# Mutating a nanobody against a KEOPS Pcc1-like subunit

The target is the KEOPS complex Pcc1-like subunit from the TACK group, or possibly one domain of it.

Target sequence: MIEIEIRLRGDKEFLNLITLSLKPDYKDILFERTDDTLLVKFSADEITKARAMFNTITRLVQSITDIYTLAKEENLFR

Starting nanobody, numbered sequentially rather than by an antibody scheme: QVQLQESGGGLVQAGGSLRLSCAASGRLDSNWDVAWFRQTPGKEREFVAAILDIDGRPLYADSVKGRLTISRGNAKNTVSLQMNVLKPDDTAVYYCAAKNPADRRRGGYWGQGTQVTVSS

Computed backbone of the complex, before any changes:
């Protein structure tokens, strides 16, 4: 049994976007939330499976960072 | 240089449908992360939906889930937002925005917005 926790720090909007992207597709993932922290927890019985899930989650976090950046931009900077 | 243009907004009765389109008027080197936002007067801009370059996966805000569908067009420079079962609360100016995932130093590109008005 391999257990992985990913700790993400950010503001409310950023952490909500992460949850939106993961929640529908990853039902075996547990989320624990505070005001500025989101813990993303999962387990796997093999290292290959654990790596695949970790890679998928981190690539989605990178893509959500793009969406978050767009959400924070103002039209005045175009 | 890339410019984005929204189209497809208008006035529609509650329960009706609209299809918004976001078109880039320049060349895109690759698929981009594309998102739709909306804003009503006196409120902050709200995330609506996005489609990501990395895997083409759509994302939706909870307030619109099940009613909206985001998709890419046949060409890499278009994205559509199909809006069904519209409610008066969906009334807003809808903006599309795009960000190139390969160039993180450059900010995003934004359209000027298209008005959607849903009457009861």
């Amino acid at each position: 049994m391999i257990e992985i926790e990913i700790r993400l720090r950010g503001d409310k909007e950023f952490l909500n976007l992460i949850t939106l992207s993961l929640k529908p597709d990853y039902k075996d993932i547990l989320f624990e939330r505070t005001d500025d922290t989101l813990l993303v927890k999962f387990s796997a019985d093999e290292i290959t499976k654990a790596r695949a899930m970790f890679n998928t989650i981190t690539r989605l976090v990178q893509s959500i960072t793009d969406i978050y950046t767009l959400a924070k931009e103002e039209n005045l900077f175009r | 240089q890339v410019q984005l243009q929204e189209s497809g907004g208008g006035l529609v009765q509650a329960g009706g449908s609209l299809r918004l389109s976001c078109a880039a008027s320049g060349r895109l080197d690759s698929n981009w992360d594309v998102a739709w936002f909306r804003q009503t007067p006196g409120k902050e801009r709200e995330f609506v939906a996005a489609i990501l370059d990395i895997d083409g996966r759509p994302l939706y805000a909870d307030s619109v889930k099940g009613r909206l569908t985001i998709s890419r067009g046949n060409a890499k420079n278009t994205v559509s937002l199909q809006m069904n079962v519209l409610k008066p609360d969906d009334t807003a100016v809808y903006y599309c925005a795009a960000k190139n995932p390969a160039d993180r130093r450059r900010g995003g590109y934004w359209g000027q917005g298209t008005q959607v008005t849903v009457s009861s």

Every structure and every effect on binding described here comes from computation, not experiment.

## Step 1: Y109E

Tyr109, in the nanobody's CDR3, has no lasting contact with the target. What happens when it becomes an acid?

Predicted binding stays about the same, so the starting design remains the baseline, the best design so far. Glu109 also makes no stable contact, which probably explains the tolerance.

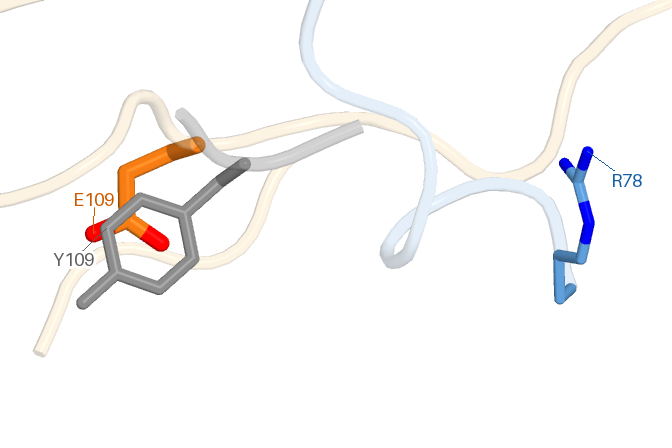
Y109E and target Arg78, with the old side chain in gray, the new one in orange and the target in blue. Each close-up shows one of several predicted models, with close polar atoms joined by dashes; the description keeps to bonds found in a majority of the models.

## Step 2: A98G

Ala98 in CDR3 only grazes target Leu70. Does its methyl group matter?

Removing it leaves predicted binding essentially unchanged, and the baseline stands. Gly98 loses the faint contact, which apparently contributes little.

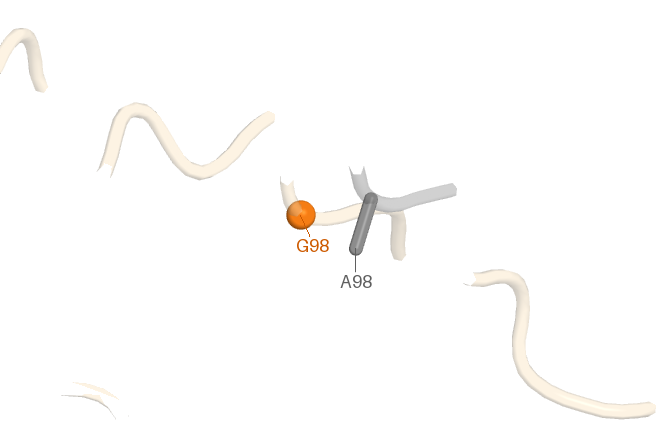
A98G, with no target residue near enough to draw.

## Step 3: I54E

Ile54 in CDR2 lies against target Arg59. How does a negative charge fare there?

The mutation is predicted to impair binding and is dropped. Glu54 forms no salt bridge or other lasting contact. Elsewhere, nanobody Leu59 gains target Leu20 and nanobody Trp110 hydrogen-bonds to target Glu74, while nanobody Lys99 leaves target Leu70. Burying a carboxylate is costly, so glutamate may be unable to use isoleucine's place.

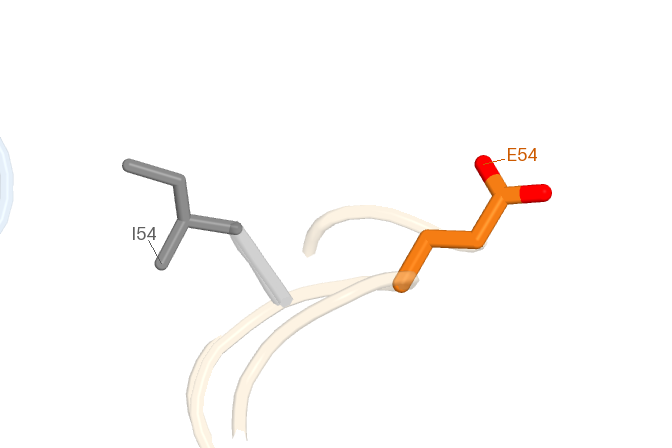
I54E, with the old binder overlaid on the new pose and no target residue close enough to show.

## Step 4: D55G

Asp55 in CDR2 brushes target Leu60. What does deleting its side chain do?

There is no appreciable predicted effect on binding, and Asp55 stays. Gly55 is out of contact, but an acid skimming a leucine probably offers little to lose.

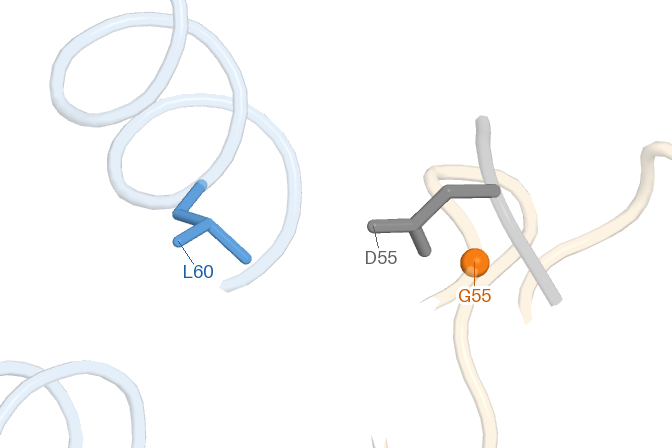
D55G beside target Leu60.

## Step 5: A50I + I54S + A98V

In CDR2, Ala50 lightly touches target Ile67 and Ile54 rests on target Arg59, while Ala98 in CDR3 grazes target Leu70. What comes of enlarging both alanines and shrinking the isoleucine?

Predicted binding holds level, and the baseline is retained. Ile50 packs against target Ile67, Ser54 loses contact and Val98 still only grazes. The pose shifts, bringing framework Arg45 onto target Ala71, and framework Phe47 and Glu46 up to target Glu13, the latter an acid facing an acid. Nanobody Leu52 and Lys99 lose target Ser63 and Leu70, respectively. Gains and losses may cancel.

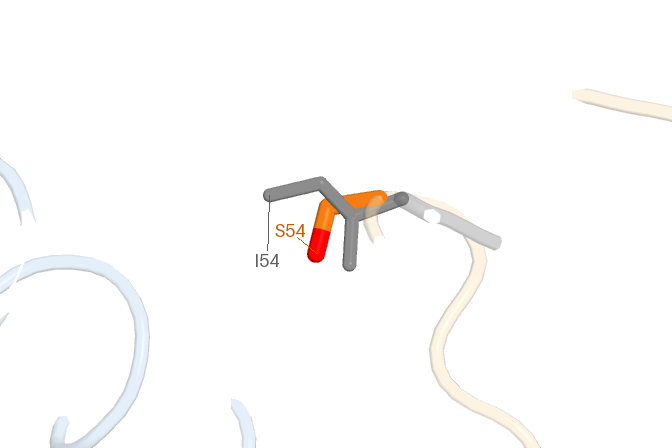
I54S, with the old binder superposed on the new pose and no target residue within drawing range.

## Step 6: P101T

Pro101 in CDR3 has no persistent target contact. Does replacing it with threonine make a difference?

P101T is predicted to improve binding and enters the baseline. Thr101 has no persistent contact either, so contacts do not explain the gain. Removing proline's backbone constraint may let the loop settle differently.

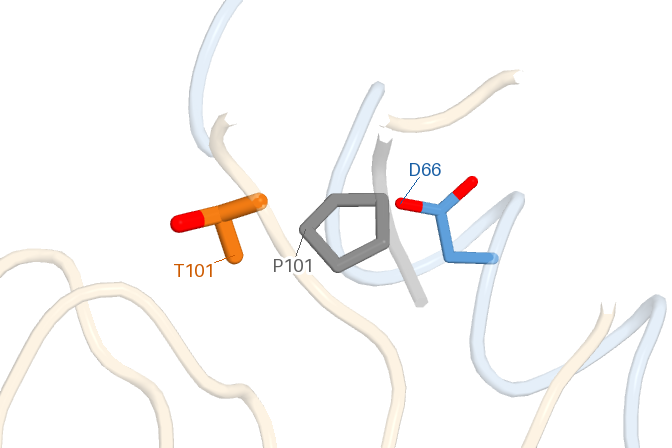
P101T near target Asp66.

## Step 7: G107N

Gly107 in CDR3 just reaches target Glu73. What does a polar side chain do here?

Binding is predicted to be much as before, so the mutation is not kept. Asn107 remains at the fringe of that glutamate, and a new contact between framework Trp110 and target Leu76 brings no evident benefit.

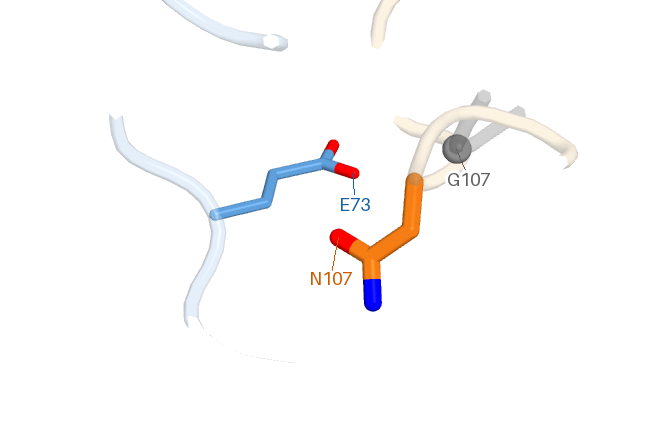
G107N next to target Glu73.

## Step 8: L52R

Leu52 in CDR2 sits against target Ser63. How does a longer, charged residue compare?

Arginine is predicted to impair binding, and leucine stays. Arg52 hydrogen-bonds to target Ser21 and Ser63 and packs against target Ile67, but nanobody Arg57 loses target Leu60. The new bonds may not repay the cost of placing a charge among uncharged residues.

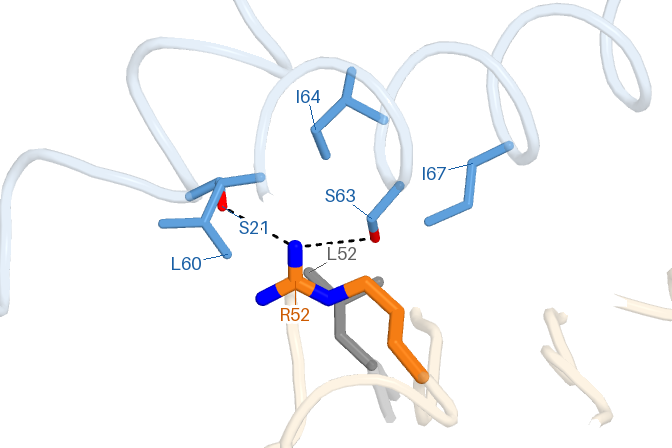
L52R among target Ser21, Leu60, Ser63, Ile64 and Ile67.

## Step 9: R57S

Arg57 in CDR2 forms a salt bridge with target Asp25, hydrogen-bonds to the backbone of target Ser21 and leans on target Leu60. What follows from shortening it to serine?

Predicted binding hardly moves, and the baseline is unchanged. Ser57 keeps none of these contacts, suggesting that they are worth little overall, perhaps because water competes for the polar groups.

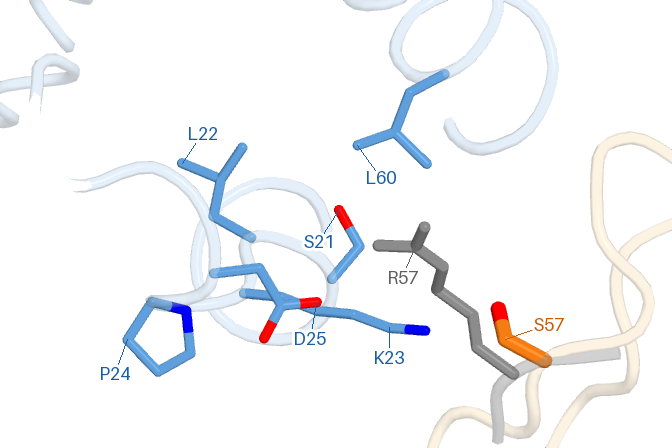
R57S with target Ser21, Pro24, Asp25 and Leu60.

## Step 10: R57V + R104Y + G108R

Nanobody Arg57 contacts target Ser21, Asp25 and Leu60. In CDR3, Arg104 lies along target Gln62 and Asp66, forming a salt bridge with the latter, and Gly108 skims target Leu70 and Glu73. What results from removing two arginines and adding another?

Together the mutations are predicted to impair binding, and none is kept. Val57 only brushes target Pro24 and Asp25, and Tyr104 loses contact. Arg108 packs against target Leu70 and pairs with target Glu73. Since Arg57 looks dispensable in step 9, losing Arg104 is a plausible cause, though it is not isolated here.

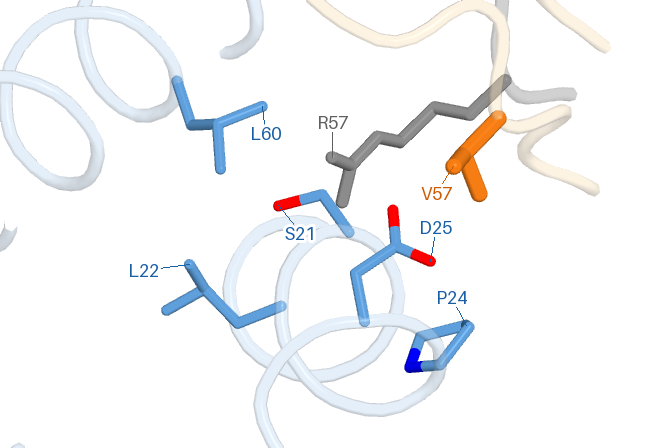
R57V with target Ser21, Pro24, Asp25 and Leu60.

## Step 11: R104K

Nanobody Arg104 packs against target Gln62 and Asp66 and pairs with the aspartate's charge. Is lysine equivalent?

The swap is predicted to impair binding and is rejected. Lys104 keeps the salt bridge and the contact with target Gln62, but no longer packs against target Asp66. Arginine's broad, flat guanidinium group seems to supply something beyond charge.

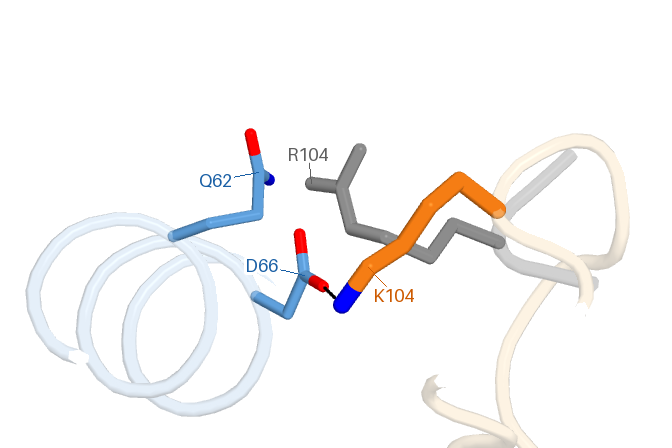
R104K facing target Gln62 and Asp66.

## Step 12: L52I + I54S + R106N

In CDR2, Leu52 meets target Ser63 and Ile54 covers target Arg59 and Leu60, while Arg106 in CDR3 has no regular partner. How does changing all three play out?

This set is predicted to impair binding, so the baseline holds. Ile52 still meets target Ser63, Ser54 and Asn106 make no lasting contact, and nanobody Arg57 adds packing against target Asp25. Lost nonpolar packing at position 54 may contribute, although Ser54 is tolerated alongside other mutations in step 5.

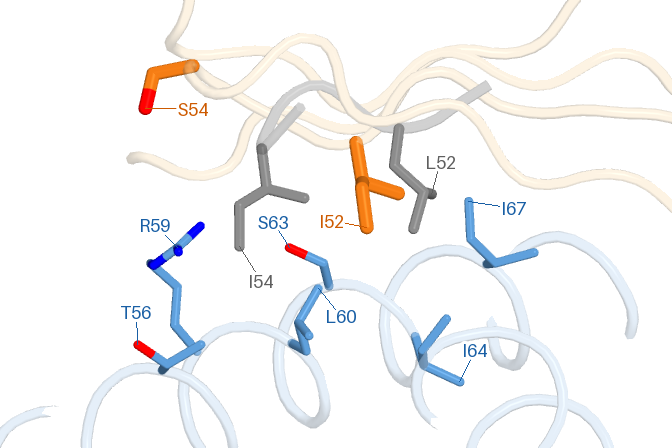
L52I + I54S near target Thr56, Arg59, Leu60 and Ser63.

## Step 13: R104P

Nanobody Arg104 reaches target Gln62 and Asp66. What does a compact, rigid proline do in its place?

Proline is predicted to impair binding and is discarded. Pro104 loses the salt bridge and packing, and nanobody Arg57 slips off target Leu60. As with lysine, the loss of arginine's particular fit is the likely reason.

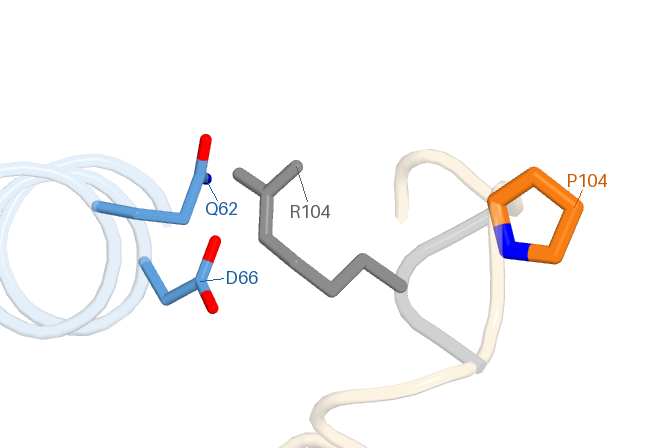
R104P with target Gln62 and Asp66.

## Step 14: K99W

Lys99 in CDR3 lies against target Asp66. What happens when a large aromatic replaces it?

Tryptophan is predicted to improve binding and joins Thr101 in the baseline. Trp99 hydrogen-bonds to target Asp66 and packs against it and target Ile67, Leu70 and Leu76. The pose shifts: nanobody Phe37 gains target Ile67, nanobody Asp53 forms a salt bridge with target Arg59, and nanobody Arg104 reaches target Phe77. The indole probably suits this spot because it covers nonpolar surface while offering an NH to the acid.

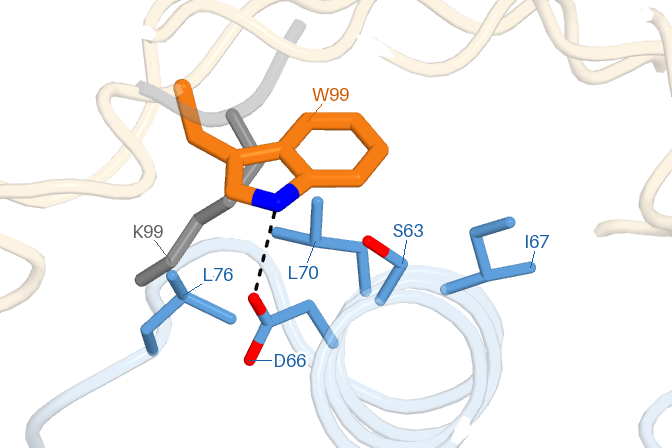
K99W among target Ser63, Asp66, Ile67, Leu70 and Leu76.

## Step 15: I54L + R104Y + R105K

Nanobody Ile54 now touches target Thr56, Arg59 and Leu60. In CDR3, Arg104 contacts target Gln62, Leu76 and Phe77 alongside its salt bridge to target Asp66, and Arg105 also rests on target Phe77. How do these three substitutions fare?

They are predicted to impair binding severely, and all are dropped. Leu54 loses target Thr56, Tyr104 holds only target Gln62 through packing and a hydrogen bond, and Lys105 disengages. Nanobody Arg57 also loses target Ser21, Pro24 and Leu60. The result fits the earlier sensitivity at position 104, but the blame cannot be divided.

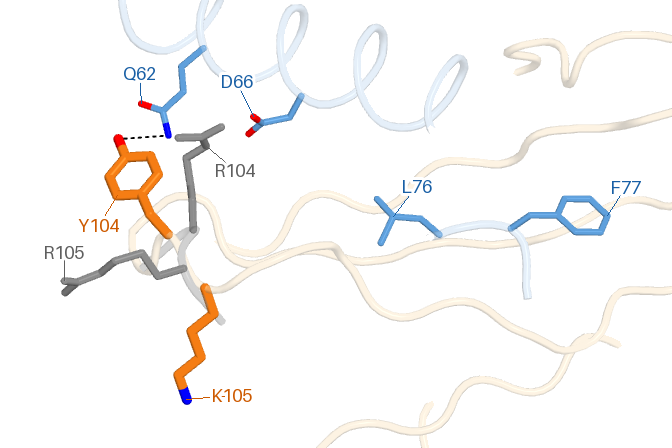
R104Y + R105K with target Gln62, Asp66, Leu76 and Phe77.

## Step 16: W32Y + G56D + G108A

Trp32 in CDR1 and Gly56 in CDR2 have no stable target contact, and Gly108 in CDR3 grazes target Asn75. What is the effect of changing them together?

The combination is predicted to improve binding, and all three pass into the baseline. Tyr32 and Asp56 remain out of contact, while Ala108 packs against target Leu70 and makes a backbone hydrogen bond to target Asn75. Its methyl group may help cover the leucine, but no mutation here is tested alone.

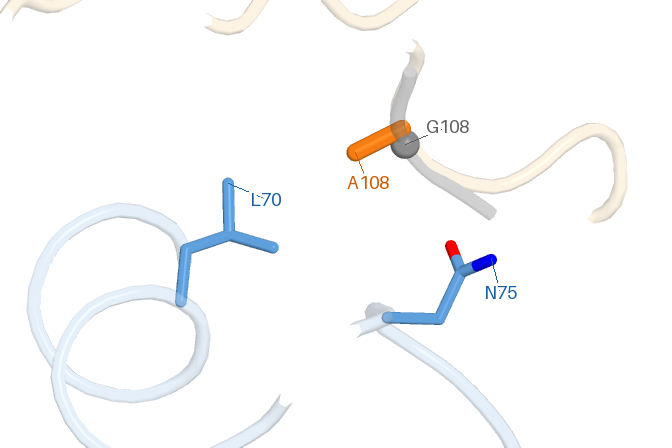
G108A beside target Leu70 and Asn75.

## Step 17: D53L

Asp53 in CDR2 forms a salt bridge with target Arg59. How does a nonpolar residue of similar size compare?

Leucine is predicted to impair binding sharply, so Asp53 stays. Leu53 finds no lasting partner, nanobody Ile54 and Arg57 both lose target Leu60, and Arg57 also leaves target Pro24. The salt bridge appears to help position the surrounding loop.

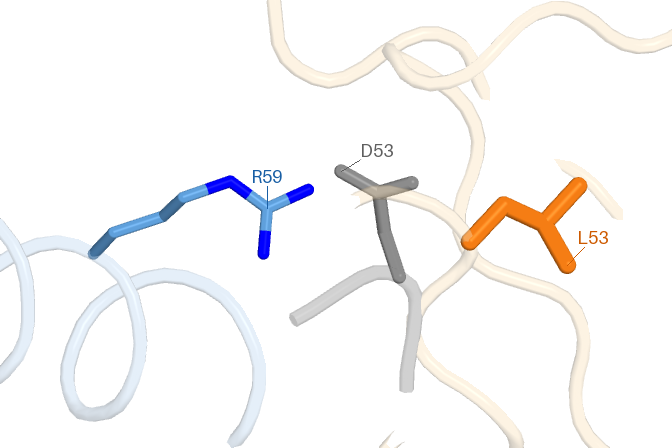
D53L opposite target Arg59.

## Step 18: L52I + W99K + A108G

Nanobody Leu52 touches target Ser63, Trp99 engages target Asp66, Ile67, Leu70 and Leu76, and Ala108 meets target Leu70 and Asn75. What happens when the first becomes isoleucine and the others revert?

The set is predicted to impair binding greatly and is not adopted. Ile52 keeps target Ser63, Lys99 packs only against target Asp66, and Gly108 makes a backbone hydrogen bond to target Glu73 instead. Nanobody Ala50 gains target Ile67 and nanobody Trp110 bonds to target Glu73. However, the Asp53 salt bridge disappears, and nanobody Phe37 and Arg57 lose target Ile67 and Pro24, respectively. Step 14 points to the missing tryptophan as a likely contributor.

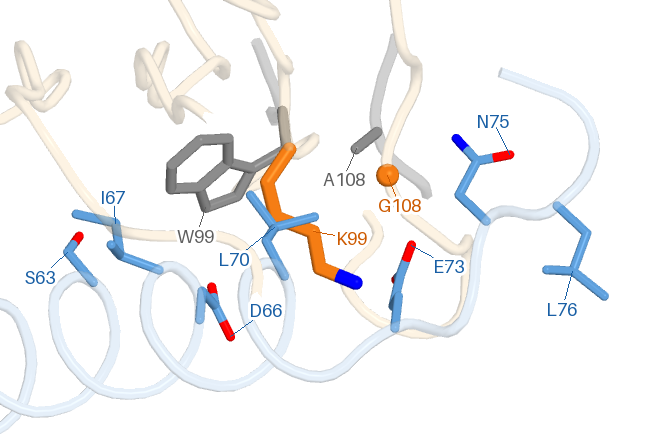
W99K + A108G with target Asp66, Ile67, Leu70, Glu73, Asn75 and Leu76.

## What the predictions favor

The best design carries W32Y + G56D + K99W + P101T + G108A. Its interface is confidently modelled, and it is predicted to bind far better than the starting nanobody.

Final sequence: QVQLQESGGGLVQAGGSLRLSCAASGRLDSNYDVAWFRQTPGKEREFVAAILDIDDRPLYADSVKGRLTISRGNAKNTVSLQMNVLKPDDTAVYYCAAWNTADRRRGAYWGQGTQVTVSS

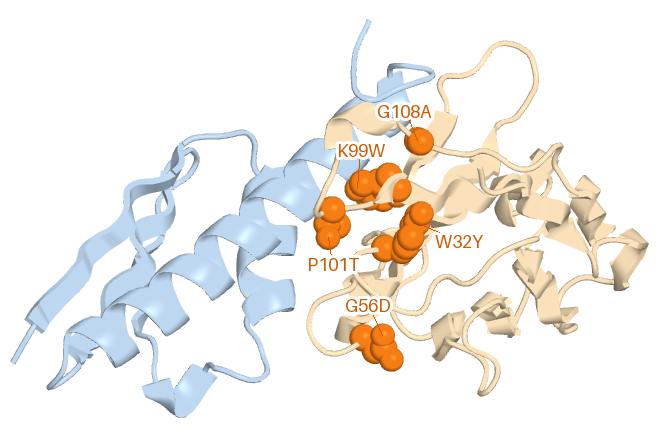
The final complex, with the target in pale blue, the binder in pale orange and mutated side chains as orange spheres.

The predictions favor nonpolar cover over target Ile67, Leu70 and Leu76. Nanobody Trp99 is central, combining a large ring with a hydrogen bond to target Asp66. Ala108 and framework Phe37, Phe47 and Trp110 extend that cover, though their separate contributions are untested. Threonine is preferred to proline at nanobody position 101, despite making no lasting contact.

Two charge pairs appear important: nanobody Asp53 with target Arg59, and nanobody Arg104 with target Asp66, where even lysine falls short. In CDR2, the predictions also favor keeping nonpolar Leu52 against target Ser63 and Ile54 against target Arg59 and Leu60. Nanobody positions 55, 57, 98, 107 and 109 tolerate the single mutations tried.

The changes to avoid are arginine at nanobody position 52, glutamate at 54, and removal of Asp53, Trp99 or Arg104. Extra hydrogen bonds alone do not ensure better predicted binding, and the target seems to reward side chains whose shape and charge both fit.